User: The target is the OCT domain of the GTPase Obg from Thermobifida fusca. The site mixes acidic and nonpolar side chains across helices, strands and loops, so a binder has to displace water without leaving polar groups unpartnered. How does a nanobody manage that?

Target: PREIGEIPFQVIPLGNNVFRVIGDKPTRWVRQTDFSNDEAVGYLADRLNRLGIEEALAEAGATAGAEVHIGDEDNPVVFDWDP

Starting nanobody: QVQLVETGGGLVQPGGSLRLSCTASGFIVRKSWMYWVRQAPGKGLEWLSEIFSLDGTTSYADSVKGRFTISRDNAKNTLYLQMNSLQPDDTAVYFCAKERLILFSGGRIEFYWGQGTQVTVSS

Predicted starting complex, target first:
Amino acid sequence: PREIGEIPFQVIPLGNNVFRVIGDKPTRWVRQTDFSNDEAVGYLADRLNRLGIEEALAEAGATAGAEVHIGDEDNPVVFDWDP
Amino acid sequence: QVQLVETGGGLVQPGGSLRLSCTASGFIVRKSWMYWVRQAPGKGLEWLSEIFSLDGTTSYADSVKGRFTISRDNAKNTLYLQMNSLQPDDTAVYFCAKERLILFSGGRIEFYWGQGTQVTVSS
């Protein structure tokens, strides 16, 4: 068995180039981000990339223009993937 | 593909009212941070009002507070701007906008824009 900290996130394809990211760190980080601030969004994107989310999206089949949902299931933050 | 189409503009006398509509496709209005913005002739953009995603929290620029009301009809995927007590200096092209959060490639905020609808307030 693995502890939750050993799997920091999971990418779930939802069809039509739409993906959901599940994980405590991505969820906490989006919750803490001021989305009216470009620098904050850039910092968040860097943290998510270092966690491996961009690579995981590509491995899951995401292409340019993919819609990525991160955060609370009832009210996720929605991103466009523009690699 | 994301598309925003504004309608409802036109010529109106001072003191009059108009309701602008922004019909959206390619995304869900209820799940989006959306705005009304105007540009008067020869001027920069003025950000008038916003409505925040699921909780529906709204805000307004001081210049329109009390006169303009942002709202949405989630079943029709449409954003509205009710404009009351219009005056000549409200003359502008009015745009709706949807925030676009870009993941990776530097991470940034961009906007999708509609084509705009002209509002002219004149005697």

Expert: We can compare each variant with the parent, meaning the best design so far. Nothing here is assayed; all structures and effects on binding are predicted by a model. Numbering runs sequentially along each chain, not by an antibody scheme.

User: Rate K31W, in the binder's CDR1: helps, hurts, or neutral?

Expert: Neutral, by prediction. Neither the starting design nor this variant has a reliable placement on the target, so there are no contacts by which to compare lysine with tryptophan. The parent stays.

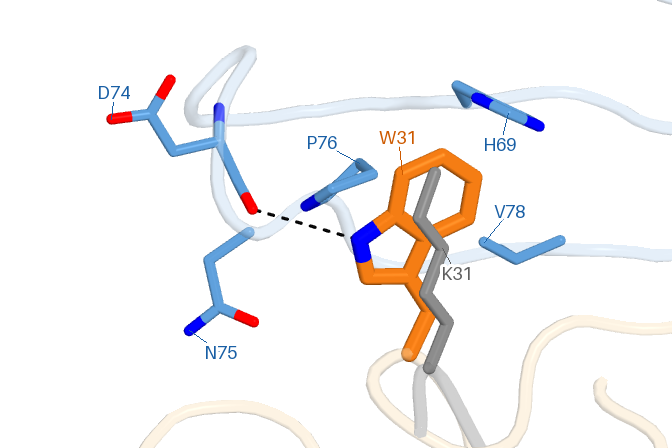
K31W is shown with target H69, D74, N75, P76 and V78, with the old side chain gray, the new one orange and target residues blue. Each close-up shows one of several predicted models, with close polar atoms joined by dashes; only those that persist from model to model count as bonds in the text.

User: After F104M in CDR3, does the binder bind more or less avidly?

Expert: Apparently neither; predicted binding looks unchanged. Methionine is more flexible than phenylalanine but still sizeable, and the binder's placement remains uncertain.

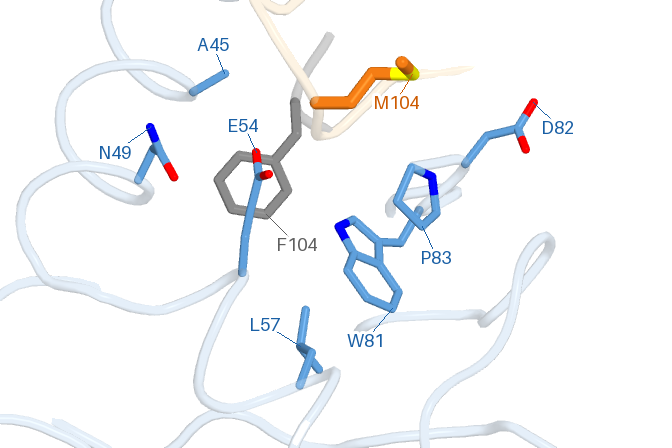
F104M is shown with target A45, E54, W81 and D82.

User: Does F104Y make the binder stick better?

Expert: No, predicted binding stays roughly where it was. Tyrosine keeps the ring and adds a hydroxyl, again without yielding a dependable complex.

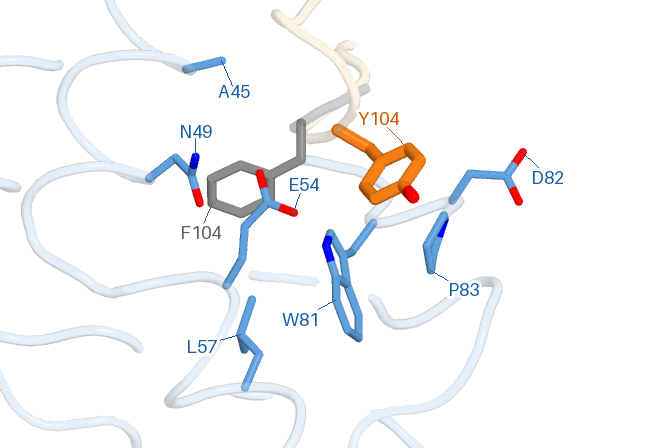
F104Y is shown with target A45, E54, W81 and D82.

User: Does F104G improve binding, or is it a liability?

Expert: It improves predicted binding greatly, and this variant becomes the parent. The binder now has a well-defined placement, with G104 just grazing target E54, W81 and D82. Since glycine offers so little contact, the likely benefit is removing an obstruction, or permitting a backbone bend that phenylalanine, methionine and tyrosine resist.

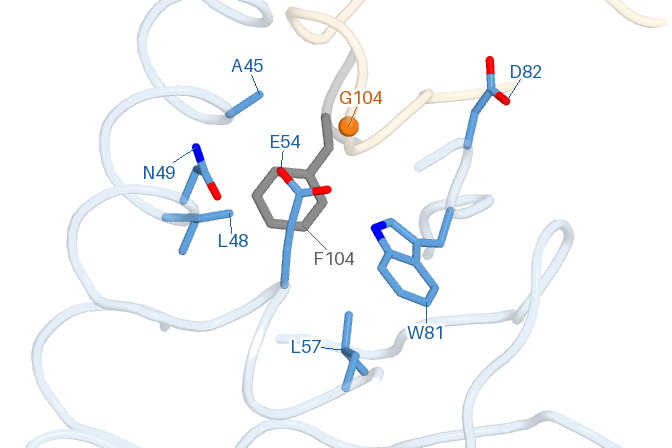
F104G is shown with target A45, E54, W81 and D82.

User: How does I109S in CDR3 rate: helps, hurts, or neutral?

Expert: It hurts predicted binding. Binder I109 rests against target S36, D38 and V41, and its backbone hydrogen-bonds to D38. Serine also bonds to D38 but gives up the packing, apparently a poor trade. Elsewhere, binder L103 shifts from target L48 to V68, and hydrogen bonds are lost from binder S105 to the target D82 backbone and from binder Y112 to target D80.

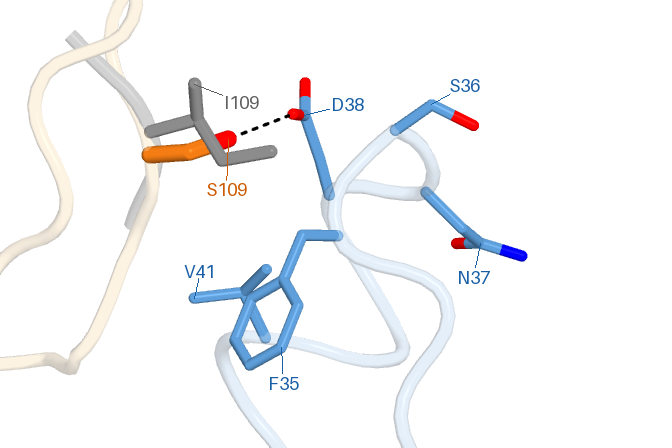
I109S is shown with target S36, D38 and V41.

User: After S105G in CDR3, is binding more or less avid?

Expert: Apparently neither, in the model. Binder S105 hydrogen-bonds to the backbone of target D82 and P83, whereas glycine only brushes D82. Those bonds may be worth little more than bonds to water. The parent keeps serine.

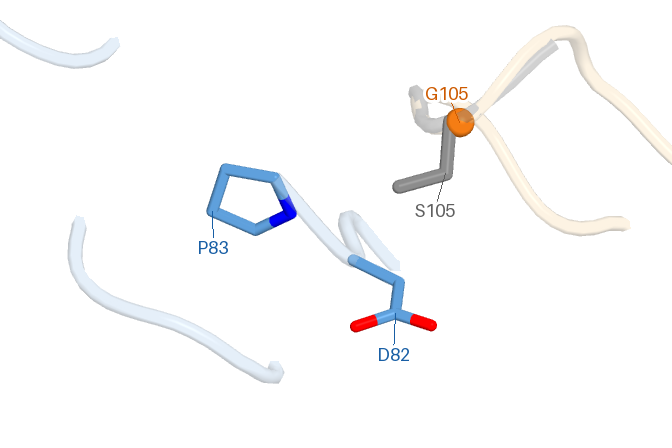
S105G is shown with target D82 and P83.

User: Does L103H in CDR3 give a better grip on the target?

Expert: No, it makes predicted binding far worse. Binder L103 nestles against target A45, L48, F79 and W81, while its backbone pairs with those of D80 and D82. With histidine, the binder can no longer be reliably placed. A polar ring probably suits this nonpolar patch poorly.

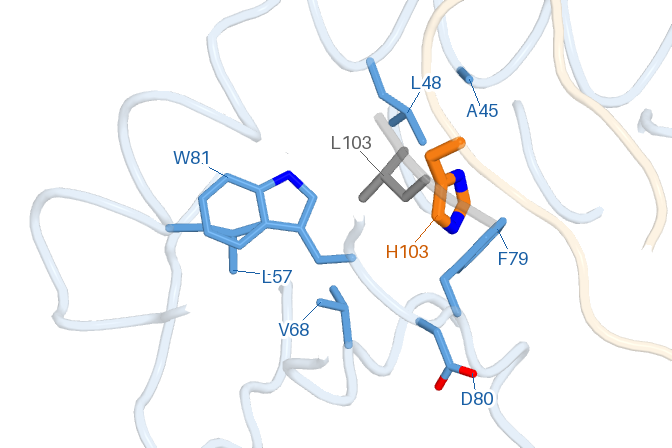
L103H is laid onto the parent's pose, with target A45, L48, F79 and W81.

User: Is I109P an improvement or a liability?

Expert: It's a severe predicted liability. Isoleucine's contacts with target S36, D38 and V41 give way to an uncertain complex. Proline restricts the backbone and lacks an amide hydrogen, so it may disrupt both the packing and the backbone bond to D38.

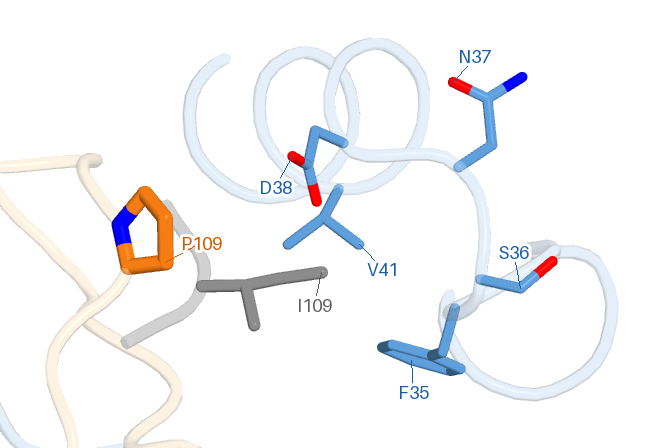
I109P is shown with target S36, D38 and V41.

User: Rate G106Q in CDR3: helps, hurts, or neutral?

Expert: Neutral, as computed. Binder G106 skims target G42 and A45, and glutamine finds no lasting partner. Binder L103 loses its packing with target W81, and binder S105 a bond to the target D82 backbone, at no evident cost. Glycine stays.

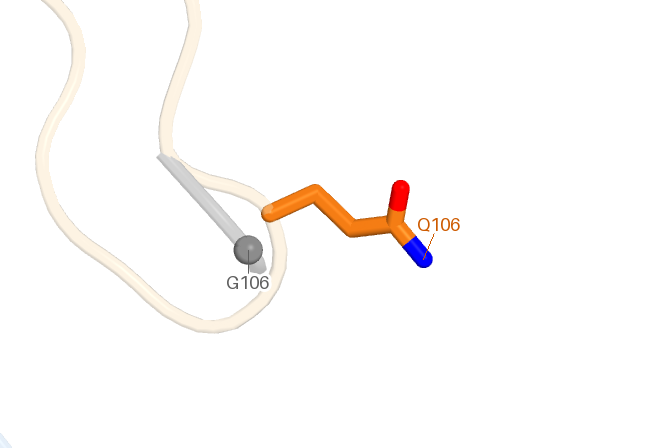
G106Q is shown with no target residue close enough to draw.

User: After L101W in CDR3, does the binder hold on more or less avidly?

Expert: Neither, it seems; modelled binding is about level. Both residues lie against target F35 and F79 and pair with D80 backbone to backbone. Tryptophan also reaches target V77 and hydrogen-bonds to the F35 backbone, while binder L103 gains target V68. Extra contacts need not bring a net gain, and leucine stays.

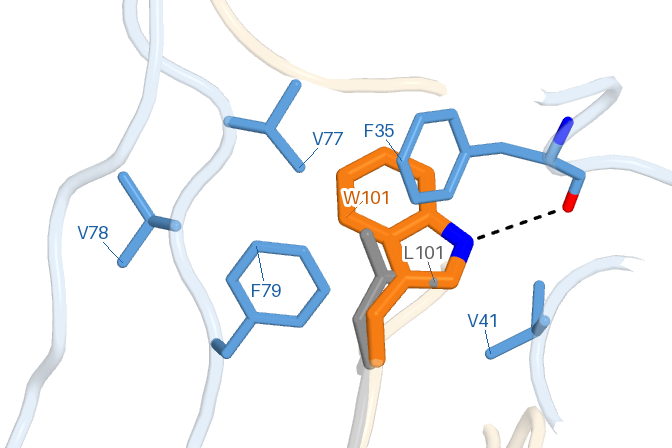
L101W is shown with target F35, V77 and F79.

User: Does L101V make it stick better?

Expert: No, it makes predicted binding worse. Valine keeps the packing with target F35 and F79 and the backbone bond to D80, so the contacts don't explain the drop. Its shorter side chain may simply fill the space less well.

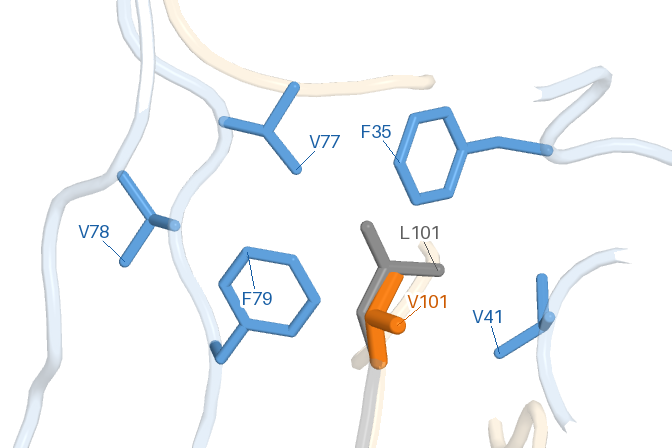
L101V is shown with target F35, V77 and F79.

User: On the present parent, does K31W improve binding, or is it a liability?

Expert: It improves predicted binding and is carried forward alongside F104G. Binder K31 scarcely reaches target D74 and N75. Tryptophan lays its broad ring against target H69, P76 and V78 and hydrogen-bonds to the D74 backbone. The same mutation is neutral in the starting design, which suggests that these contacts pay only once CDR3 can seat itself.

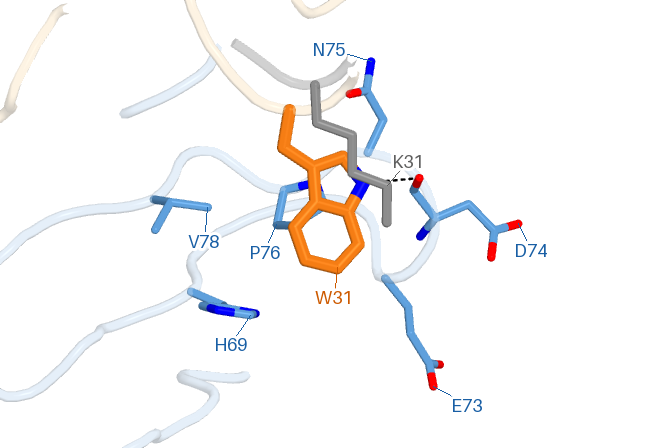
K31W is shown with target H69, D74, N75, P76 and V78.

User: Rate G104D: helps, hurts, or neutral?

Expert: It hurts badly, by prediction. Where glycine makes only glancing contact, aspartate presses against target D82, bringing negative charges together. Binder S105 loses a bond to the D82 backbone, and binder I109 loses its packing with target S36 and backbone bond to D38. Repulsion probably adds to the problem of size or shape suggested by the uncharged residues at this position.

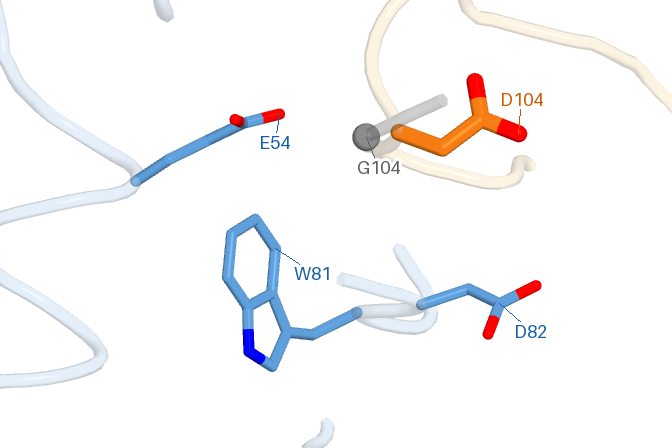
G104D is shown with target E54, W81 and D82.

User: After R108S in CDR3, is the target bound more or less avidly?

Expert: Apparently neither; computed binding hardly moves. Binder R108 forms a salt bridge with target D82, while serine only grazes target D38 and V41. The bridge may barely repay the cost of taking water from its charges. The parent keeps arginine.

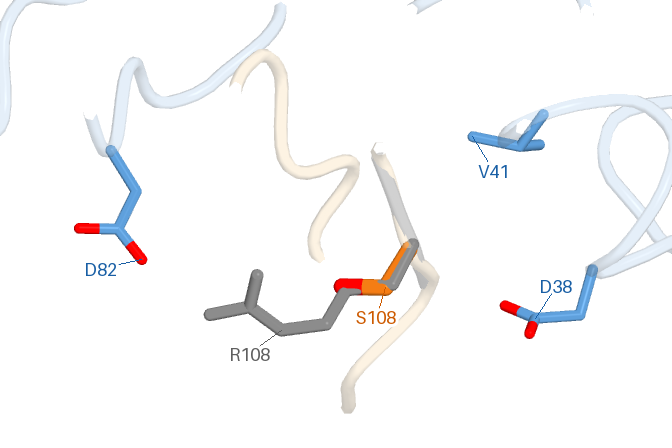
R108S is shown with target D38, V41 and D82.

User: Does E99R in CDR3 make the binder stick better?

Expert: No, binding is predicted to worsen. Binder E99 lightly touches target F35. Arginine hydrogen-bonds to that residue's backbone, and binder L101 gains target V41. However, binder R100 loses its packing with target D80, and binder I109 its packing with target S36 and backbone bond to D38. Disturbing these neighbours seems to outweigh the gains.

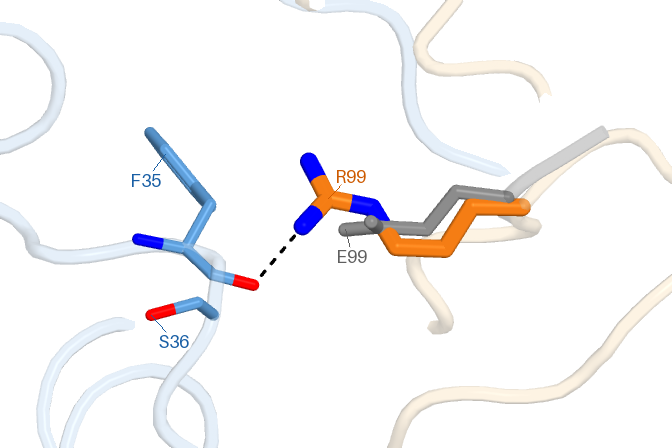
E99R is shown with target F35 and S36.

User: Does S53R in CDR2 improve binding, or is it a liability?

Expert: It improves predicted binding by a large margin and joins the parent. Binder S53 hardly reaches target N75, but arginine hydrogen-bonds to the backbone of N75 and P76 and lies against V77. Target N75 also gains a hydrogen bond from binder R30 and packing from binder W31. No salt bridge appears at the new arginine, so the benefit plausibly comes from its reach and its ability to donate hydrogen bonds to backbone carbonyls.

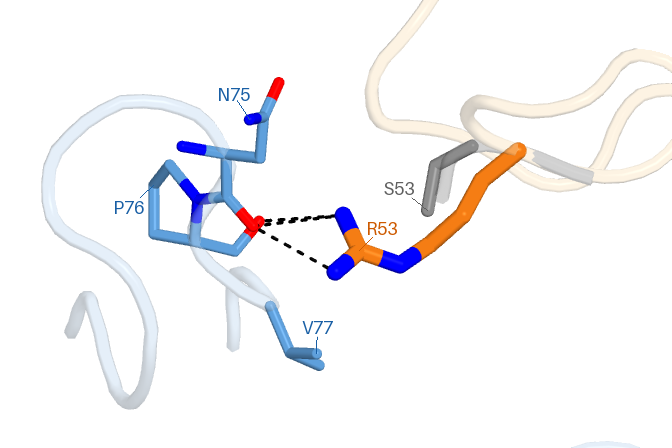
S53R is shown with target N75, P76 and V77.

User: How would you rate Y112F in CDR3?

Expert: Neutral, in the prediction. Removing the hydroxyl removes binder Y112's hydrogen bond to target D80, leaving only a faint contact. That bond appears dispensable, though the parent retains tyrosine.

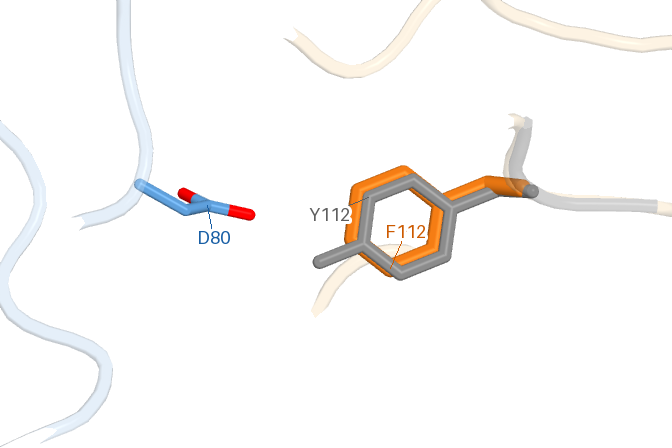
Y112F is shown with target D80.

User: After L103D, does the binder bind more or less avidly?

Expert: Far less avidly, the model suggests. In this parent, binder L103 sits against target A45, V68 and F79, with backbone bonds to D80 and D82. Aspartate leaves no trustworthy arrangement of the complex. As with histidine, burying a polar group here is probably costly, and the nearby target acids may add repulsion.

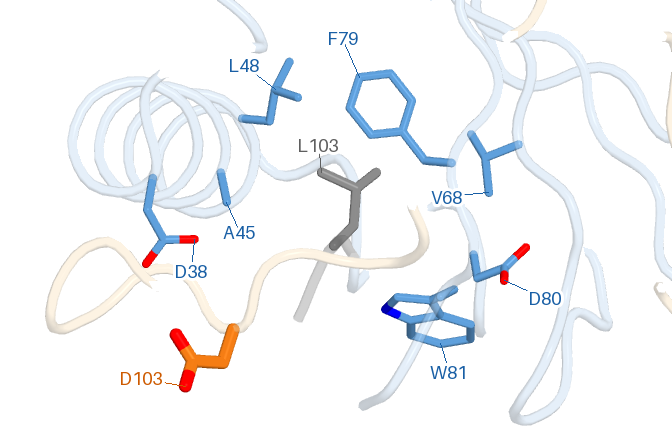
L103D is laid onto the parent's pose, with target A45, V68, F79 and D80.

User: Does L101I make the binder stick better?

Expert: No, predicted binding stays about where it was, and leucine remains. Isoleucine preserves the packing with target F35 and F79 and the backbone bond to D80, though binder L103 loses target V68. Isoleucine branches near the backbone just as valine does, so valine's shortfall more likely reflects size than branching.

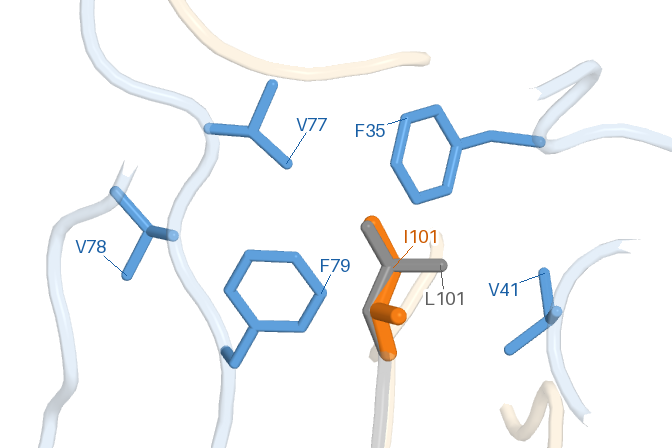
L101I is shown with target F35, V77 and F79.

User: Which design comes out best overall?

Expert: The variant carrying F104G, K31W and S53R, which is predicted to bind far better than the start and has a confidently modelled interface.

Its sequence: QVQLVETGGGLVQPGGSLRLSCTASGFIVRWSWMYWVRQAPGKGLEWLSEIFRLDGTTSYADSVKGRFTISRDNAKNTLYLQMNSLQPDDTAVYFCAKERLILGSGGRIEFYWGQGTQVTVSS

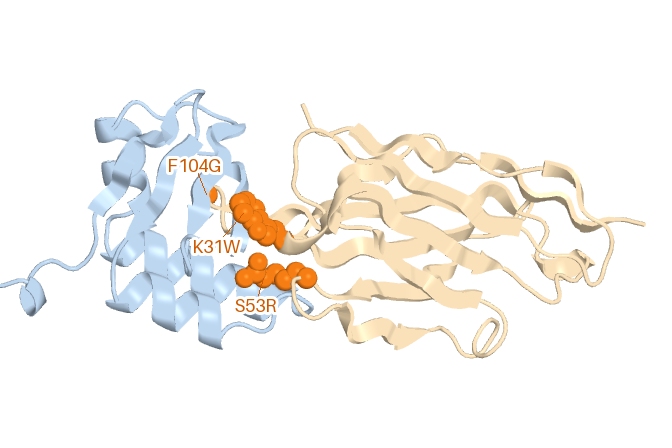
The whole final complex is shown with the target pale blue, the binder pale orange and the side chains that differ from the start as orange spheres.

User: What does this target want from a binder?

Expert: The predictions favor a CDR3 that pairs its backbone with target D80 and D82 while covering the nonpolar surface alongside. Binder position 103 does best with leucine, against target A45, V68 and F79, and binder 109 with isoleucine, against target S36, D38 and V41. Binder 101 wants a hydrophobic side chain larger than valine for target F35 and F79. At binder 104, glycine alone is favored among the residues compared.

With CDR3 seated, the predictions reward tryptophan at binder 31 and arginine at binder 53, which combine packing with hydrogen bonds to the backbone of the target's D74 to P76 loop. The polar side-chain contacts of binder S105, R108 and Y112 each look expendable, at least singly.

They disfavor polar residues at binder 103, bulk or negative charge at 104, serine or proline at 109, and arginine at 99. Even on this acidic target, adding positive charge is expected to help only where the side chain fits without unsettling its neighbours.